# A helical minibinder against a DUF6979 family protein

The surface that this binder covers belongs to a DUF6979 family protein from Chromobacterium. Its helices and loops present a patch of aromatic and aliphatic side chains, bordered by lysines and other polar groups. The 76-residue binder lays its third helix across this patch, with further contacts from its other two helices and a loop.

Target sequence: MQQSRLEAIELYKTGTPLPEAWHLAAIKIFSQKQQASIEKGCPKSAFLGLASAGKIKGIPKGNYTKSEDNKNYALTALEIITNNPLLASDAKLLWKLVMNGVEKSHNQQMDVVITLWNAKKFSHQ

Starting binder: SAEIERLKNELMRLAEEIMRQGRMSPRARREVERILRELERIMRELPREDGDHEDDLFIVLFLILIADDLLEAYGQ

Folding the sequences together gives this model.
């Protein structure tokens, strides 16, 4: 998911309006990553968890995932970025803050949150 | 599901054409709106009780987000 964040930022730098840059990045990620990224459970669960909590514009609150861990990681990350938006450029640091001293491998959960944040897809943005 | 895969492929083709042209024709708008209605119907109807539909829910919700964005960005 670091690739999708980089692609959105690169398009933004070339003068593409941010909504268009998000569309291009999302389509490219979804098309390229459909086979690999959907099969990775952690980014999927992070997205579904954010959606379940009603955090994503246009998606009603609901029960979209049984995963609690990746949902809670994503919600914690969203809270951290909301309080310090500069962290939306550093997935590794964000993950360390979410883990708060727990050692656990990052599996692109923060990249999902960061991509949605930079595209202004959260309801409070 | 074959219905979700078909809708995904249709939306991705429309999205690429809309972005290449820099605008949404009235026909493209009608097609995106139709796909959005079908995706919203599927979202409401997908069972959640056995937990086995998370892959389908992920695809459907992500496609809804893309369709909404296309309409917001290009659907004057």
């Amino acid at each position: 998911m670091q690739q999708s964040r980089l692609e959105a930022i690169e398009l933004y730098k070339t003068g593409t309006p941010l909504p268009e840059a998000w569309h291009l990045a999302a389509i490219k990620i979804f098309s390229q990553k459909q086979q690999a990224s959907i099969e990775k459970g952690c980014p999927k669960s992070a997205f579904l968890g954010l959606a379940s909590a009603g955090k994503i514009k246009g998606i009603p609150k609901g029960n979209y995932t049984k995963s609690e861990d990746n949902k809670n990681y994503a919600l914690t990350a969203l809270e951290i970025i909301t309080n310090n938006p500069l962290l939306a450029s550093d997935a590794k640091l964000l993950w360390k803050l979410v883990m708060n001293g727990v050692e656990k491998s990052h599996n692109q959960q923060m990249d999902v949150v960061i991509t949605l944040w930079n595209a202004k897809k959260f309801s409070h943005q | 599901s074959a219905e979700i895969e078909r809708l995904k492929n249709e939306l991705m083709r429309l999205a690429e054409e809309i972005m290449r042209q820099g605008r949404m024709s009235p026909r493209a708008r009608r097609e995106v709106e139709r796909i959005l209605r079908e995706l919203e119907r599927i979202m409401r109807e997908l069972p959640r009780e056995d937990g086995d539909h998370e892959d389908d829910l992920f695809i459907v919700l992500f496609l809804i987000l893309i369709a909404d964005d296309l309409l917001e960005a290009y659907g004057q």

Every effect described here rests on a computed assessment of a predicted structure, so neither structures nor outcomes are measurements. All mutations are in the binder, and each mutant is compared with the parent sequence, the best design at that point.

## The third helix and the hydrophobic patch

The first mutant changes isoleucine 64 to asparagine and tyrosine 74 to threonine. Ile64 only grazes target Gly58, while Tyr74 rests against target His23. The predicted effect is negative. Neither new residue keeps a steady contact, so the cost may lie in the lost ring packing or in asparagine's poor fit to a helix.

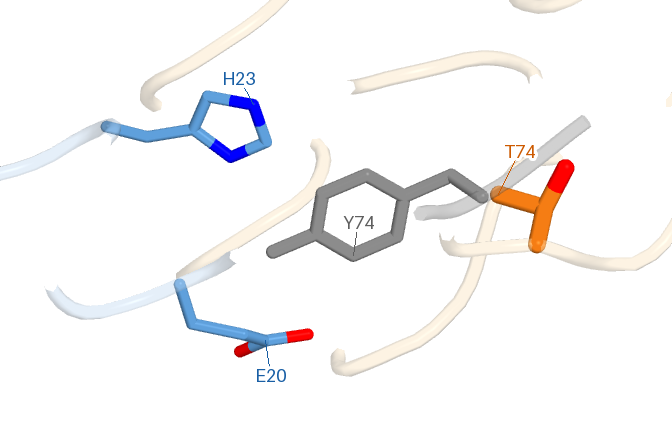
Tyrosine 74 to threonine near target Glu20 and His23, with the old side chain gray, the new one orange and target residues blue. Only one of the repeated predictions is pictured each time, with dashes for its possible hydrogen bonds; a bond that most other predictions lack is treated as absent in the text.

Next come leucine 61 to methionine and phenylalanine 62 to methionine. Leu61 touches target Phe47, Ile59 and Tyr64, and Phe62 touches target Trp22, Ala26, Phe30 and Phe47. The pair is expected to enhance affinity and enters the parent sequence. Met61 additionally reaches target Leu48 and Ala51, while Met62 keeps only the phenylalanines. Flexible methionine may follow this surface more closely, though the credit cannot be divided.

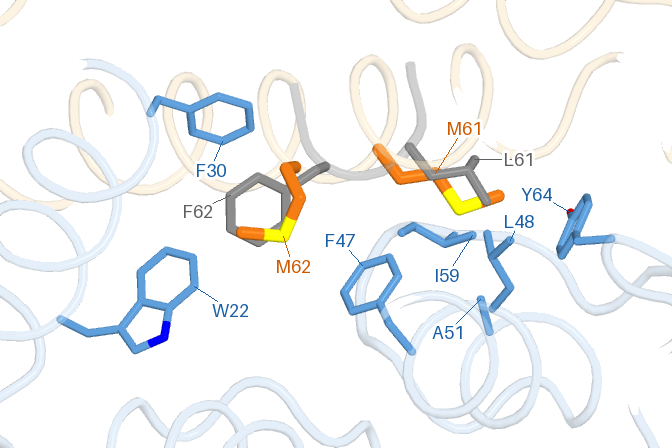
Leucine 61 and phenylalanine 62 to methionine, with target Trp22, Phe30, Phe47, Leu48, Ala51, Ile59 and Tyr64.

Glutamate 54 to tyrosine and aspartate 69 to threonine alter opposite ends of the helix. Glu54 lies against target Lys44 and Leu48 and hydrogen-bonds to target Thr65 and the Lys66 backbone. Asp69 touches target Trp22 and His23 and forms a salt bridge with target Lys121. This mutant is predicted to destabilize the complex greatly. The binder shifts, with Tyr54 against target Tyr64 and Thr65, while target Lys121 bonds to binder Thr69 and Glu72. These contacts apparently cannot replace those of the original carboxylates.

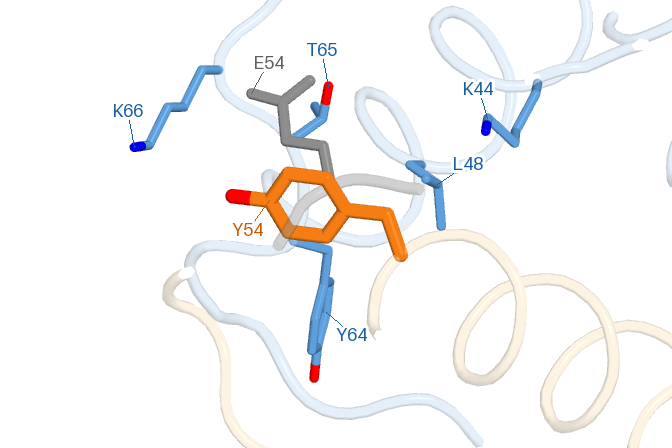
Glutamate 54 to tyrosine, with target Lys44, Leu48, Tyr64, Thr65 and Lys66.

Methionine 61 to phenylalanine and aspartate 69 to phenylalanine replace the residue over target Leu48 and Ala51 and the partner of target Lys121. The predicted effect is strongly negative. In a shifted pose, Phe61 moves toward target Ile56 and Leu116, Phe69 meets target Pro19 and His23, and binder Glu54 loses its hydrogen bonds. The rigid rings may push the helix out of register.

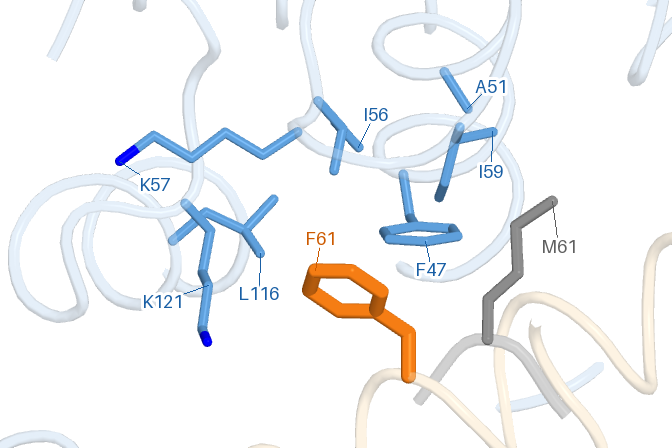
Methionine 61 to phenylalanine, with target Phe47, Ala51, Ile56, Ile59, Leu116 and Lys121.

Alanine 15 to serine accompanies leucine 65 to phenylalanine. Ala15 has no steady partner, whereas Leu65 nestles among target Trp22, Phe47, Ile56 and Ile59. The combination is expected to reduce affinity sharply. Ser15 hydrogen-bonds to target His23, but Phe65 lies against target Leu116 and Lys121, suggesting that the ring does not fit the leucine's site.

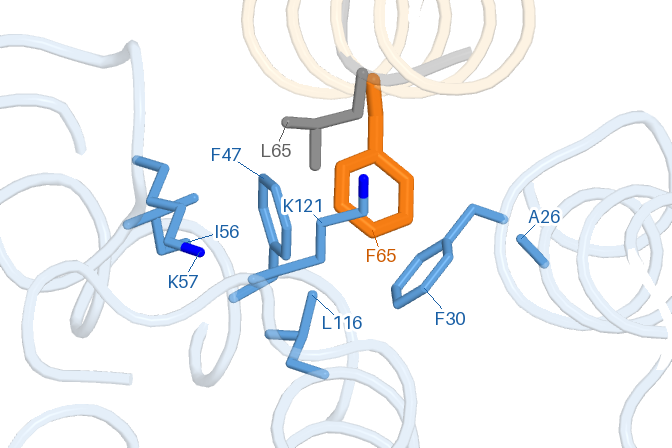
Leucine 65 to phenylalanine, with target Phe47, Ile56, Leu116 and Lys121.

Phenylalanine 58 to isoleucine replaces a ring lying on target Lys44 and Phe47, and leucine 65 to histidine revisits the same hydrophobic cluster. Together they are predicted to be very harmful. No reliable pose emerges, so the new contacts are unknown. Burying a polar histidine and losing the aromatic ring are both plausible costs.

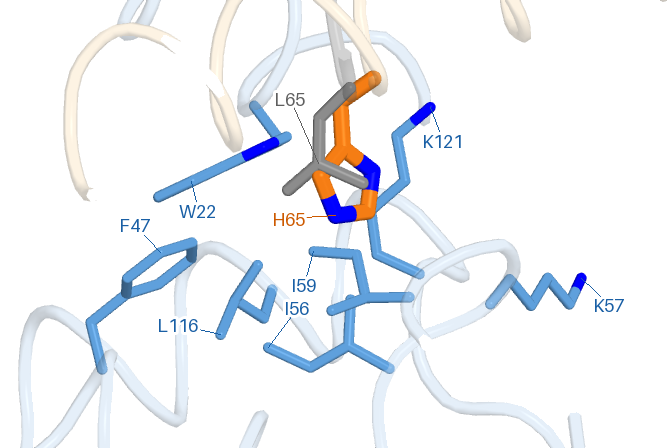
Leucine 65 to histidine, with target Trp22, Phe47, Ile56 and Ile59.

## Around the target loop from Pro60 to Lys66

Leucine 57 to glutamate is paired with alanine 73 to valine. Leu57 leans on target Tyr64, and Ala73 brushes target Glu20. The predicted effect is strongly negative. Glu57 still meets the tyrosine, and Val73 reaches target Pro19. A carboxylate may be costly to shield from water against an aromatic ring.

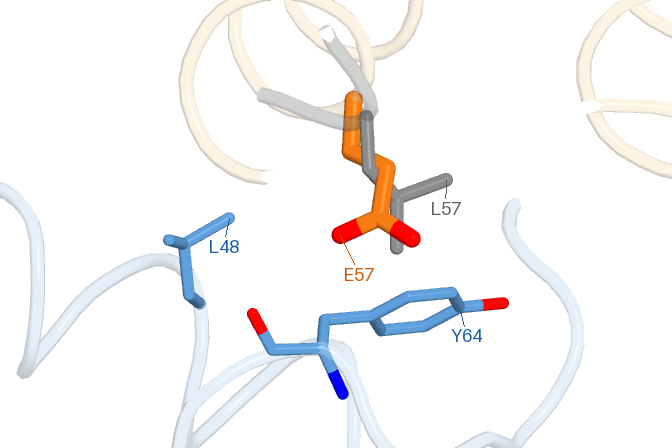
Leucine 57 to glutamate, with target Leu48 and Tyr64.

Methionine 43 to leucine, in the second helix, and arginine 48 to glutamine, in the following loop, change residues touching target Pro60 and Tyr64, respectively. They are predicted to stabilize the complex, and both are carried forward. Those contacts persist, Gln48 hydrogen-bonds to the backbone of target Asn63, and binder Ile64 now meets target Ile59. The pair may seat the binder more snugly along this loop.

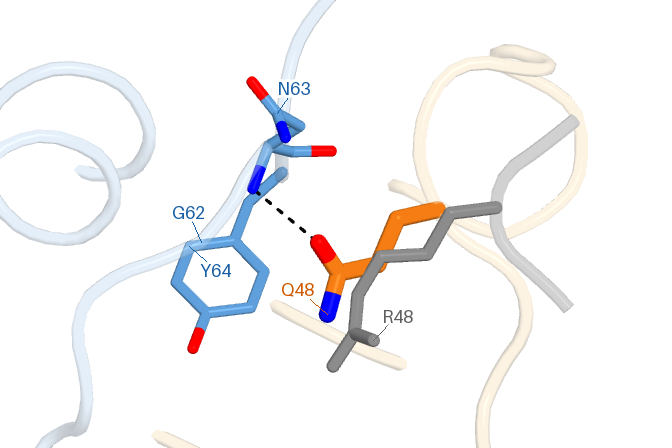
Arginine 48 to glutamine, with target Gly62, Asn63 and Tyr64.

Leucine 57 to isoleucine alters a contact with target Tyr64, and alanine 73 to isoleucine alters a position now without a steady partner. The mutant is predicted to be harmless but is not kept. Ile57 retains the tyrosine and Ile73 finds no lasting contact, suggesting that a similar hydrophobic residue suffices at 57.

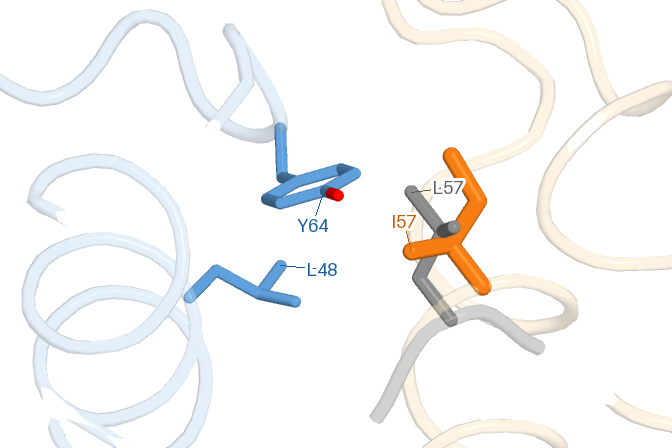
Leucine 57 to isoleucine, with target Leu48 and Tyr64.

Leucine 43 to arginine and glutamine 48 to arginine replace the residue on target Pro60 and the one engaging target Asn63 and Tyr64. This is expected to reduce affinity greatly. The arginines still touch the proline and tyrosine, but the backbone hydrogen bond and binder Ile64's contact disappear. Long, charged side chains may sit poorly together here.

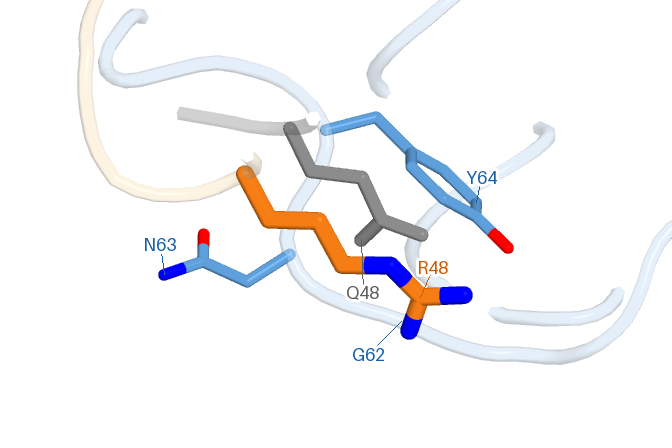
Glutamine 48 to arginine, with target Gly62, Asn63 and Tyr64.

Glutamate 49 to valine changes a hydrogen-bond partner of target Asn63, and isoleucine 64 to leucine changes a neighbor of target Ile59. The predicted effect is neutral, and the parent sequence stays. Val49 bonds backbone to backbone with target Asn63 and touches target Lys66, while Leu64 loses contact. The glutamate side chain appears dispensable.

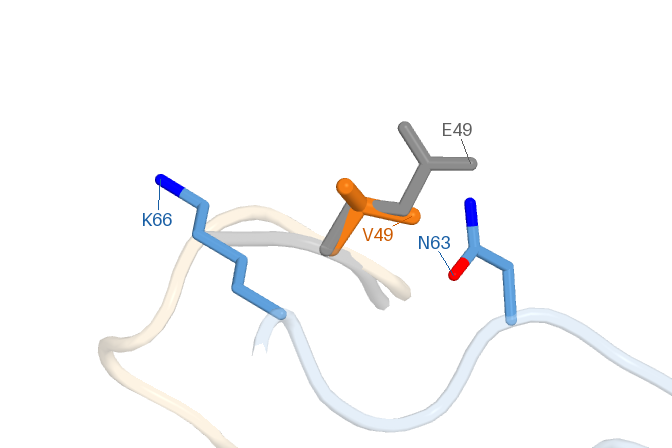
Glutamate 49 to valine, with target Asn63 and Lys66.

## The flank near target His23 and Lys44

Lysine 8 to glutamate and leucine 70 to histidine involve residues with no steady contact in the parent sequence. They are predicted to be harmless and are not retained. Although the pose shifts, neither new residue engages the target, which may explain why even a charge reversal is tolerated.

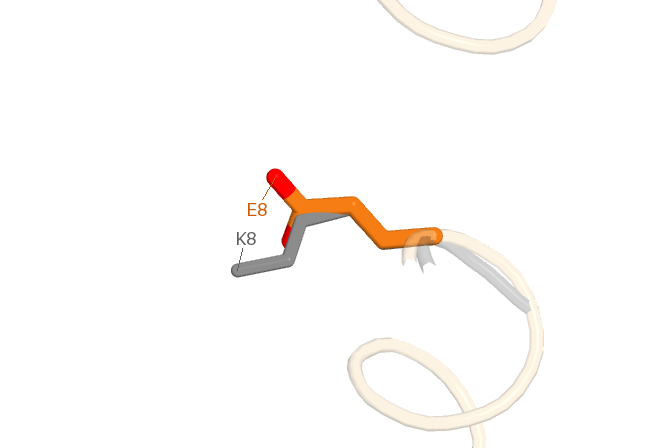
Lysine 8 to glutamate, with the old binder overlaid on the new pose and no target residue near enough to draw.

Aspartate 55 to tyrosine replaces the salt-bridge partner of target Lys44, alongside leucine 70 to asparagine at an unengaged position. The pair is predicted to destabilize the complex severely. Tyr55 touches that lysine and hydrogen-bonds to target His23, while Asn70 stays free. The binder shifts and its Gln48 leaves the target loop, so the salt bridge may help hold the pose.

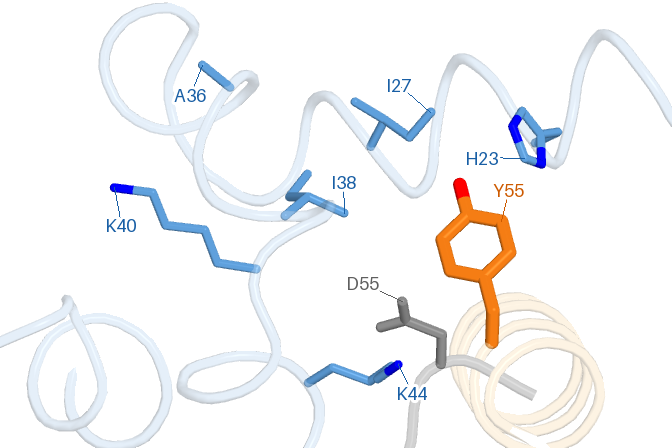
Aspartate 55 to tyrosine, with target His23, Ile27, Ile38 and Lys44.

## The Tyr64 region and the rim

Leucine 43 to tyrosine and tyrosine 74 to histidine change contacts with target Pro60 and Glu20, respectively. The predicted effect is strongly negative. Tyr43 keeps the proline and hydrogen-bonds to target Tyr64, but His74 disengages and binder Gln48 loses its hydrogen bond. The new bond apparently does not repay these losses.

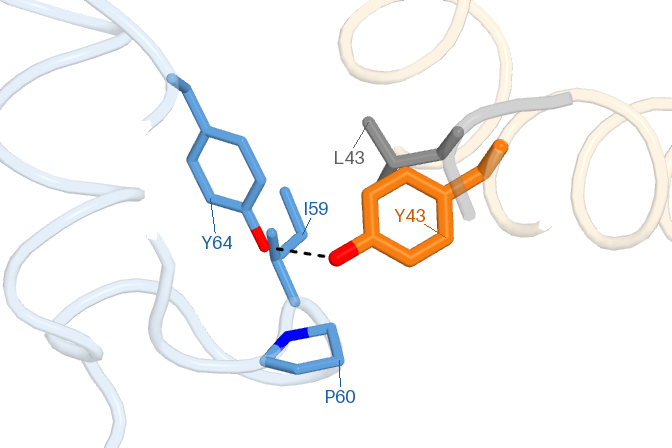
Leucine 43 to tyrosine, with target Ile59, Pro60 and Tyr64.

Leucine 43 to asparagine and leucine 57 to methionine replace the leucines on target Pro60 and Tyr64. This mutant is predicted to be very harmful. Met57 holds the tyrosine, but Asn43 only skims the loop and binder Ile64 loses target Ile59. Asparagine may be too short and polar to cover the proline.

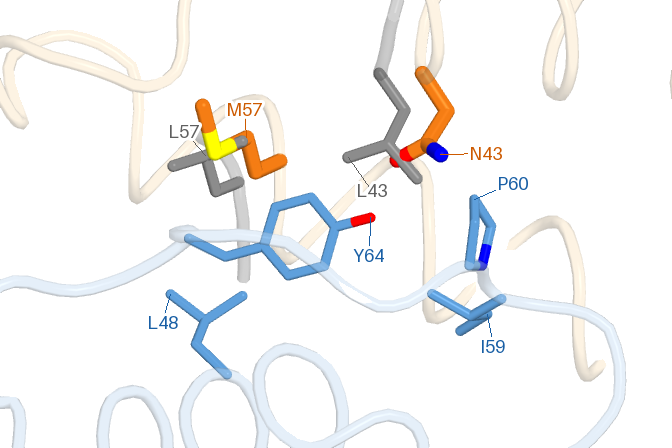
Leucine 57 to methionine and leucine 43 to asparagine, with target Leu48, Ile59, Pro60 and Tyr64.

Glutamate 16 to tyrosine comes with methionine 61 to phenylalanine. Glu16 has no steady partner, while Met61 touches target Phe47, Leu48, Ala51, Ile59 and Tyr64. The pair is expected to reduce affinity greatly. Tyr16 stays free and Phe61 keeps the same neighbors, though binder Ile64 loses its contact. The contacts explain little, but both Phe61 mutants fare badly, suggesting a mismatch in shape.

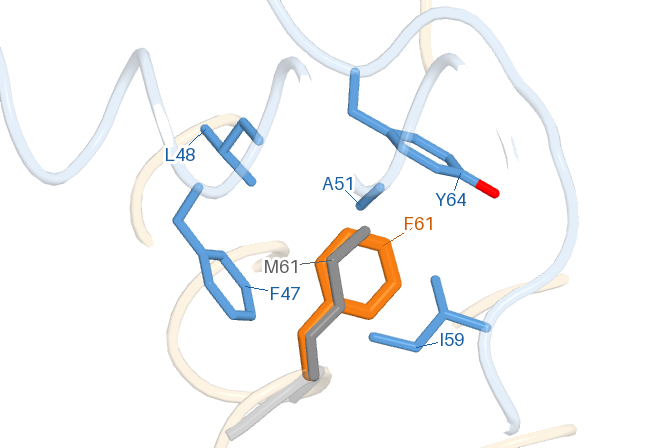
Methionine 61 to phenylalanine, with target Phe47, Leu48, Ala51, Ile59 and Tyr64.

Leucine 43 to glutamine and glutamate 49 to glycine change the partners of target Pro60 and Asn63. Predicted affinity is essentially unchanged, so the parent sequence stands. Gln43 covers the proline and hydrogen-bonds to target Tyr64, and Gly49 bonds to the target Asn63 backbone. Glutamine may supply the reach that asparagine lacks.

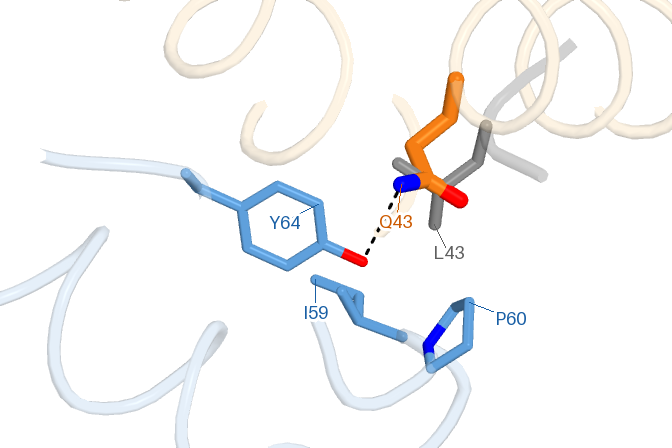
Leucine 43 to glutamine, with target Ile59, Pro60 and Tyr64.

Glutamate 49 to tyrosine again replaces the partner of target Asn63, while aspartate 50 to glutamate lengthens a residue grazing target Lys66. The predicted effect is neutral, and neither is kept. Both new residues lack steady contacts and binder Gln48 disengages. In the shifted pose, binder Leu43 and Pro47 settle on target Tyr64, perhaps compensating.

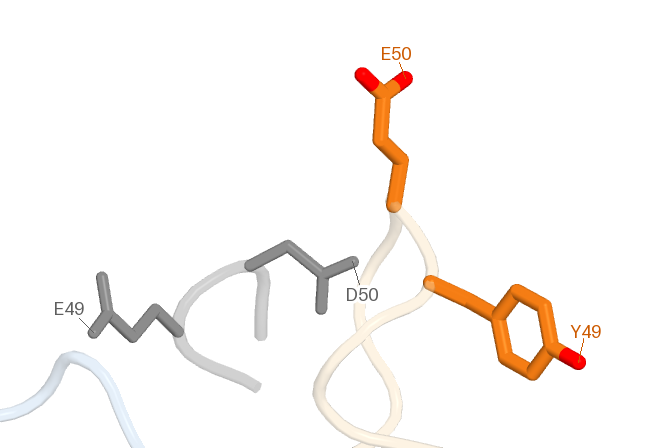
Glutamate 49 to tyrosine and aspartate 50 to glutamate, with the old binder overlaid on the new pose and no target residue near enough to draw.

Glutamate 49 to glycine now joins alanine 73 to isoleucine. Glu49 hydrogen-bonds to target Asn63, and Ala73 has no steady partner. The combination is predicted to be helpful and is adopted. Gly49 bonds backbone to backbone with that asparagine, and Ile73 rests on target Pro19. Each mutation appeared earlier in a neutral pair, so the benefit may depend on context, perhaps with a more flexible loop letting the isoleucine reach its partner.

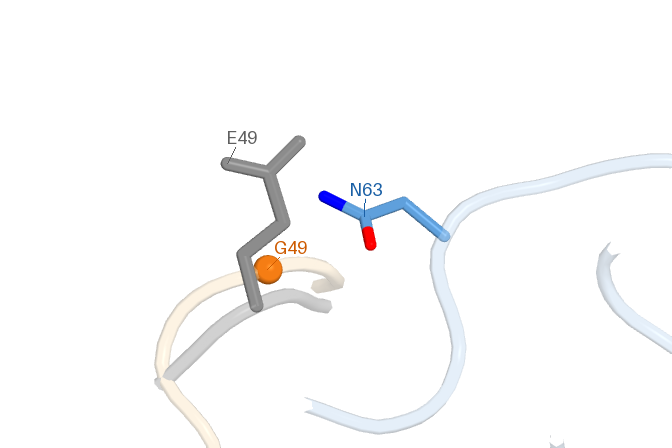
Glutamate 49 to glycine, with target Asn63.

## The whole interface

The best design carries Leu43, Gln48, Gly49, Met61, Met62 and Ile73, which together are predicted to stabilize the complex greatly relative to the start.

Final binder: SAEIERLKNELMRLAEEIMRQGRMSPRARREVERILRELERILRELPQGDGDHEDDLFIVMMLILIADDLLEIYGQ

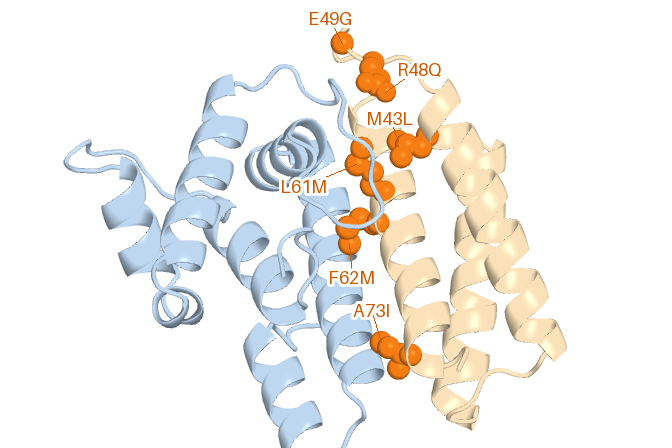
The final complex, with the target pale blue, the binder pale orange and side chains that differ from the start as orange spheres.

Since the mutations come in pairs, preferences at single positions remain inferences. The predictions favor a hydrophobic helix face, with binder Phe58, Met61, Met62 and Leu65 gathered around target Phe47. Flanking it, they favor carboxylates on the binder: Glu54 for target Thr65 and the Lys66 backbone, Asp55 for target Lys44, and Asp69 for target Trp22 and Lys121.

At the edges, they favor leucine at binder position 43 against target Pro60, leucine or isoleucine at 57 against target Tyr64, glutamine 48 and glycine 49 bonding to the target Asn63 backbone, and isoleucine 73 on target Pro19. They disfavor designs that put aromatic rings at binder positions 61 or 65, a negative charge at 57, or arginine, tyrosine or asparagine at 43, and those that give up the flanking carboxylates.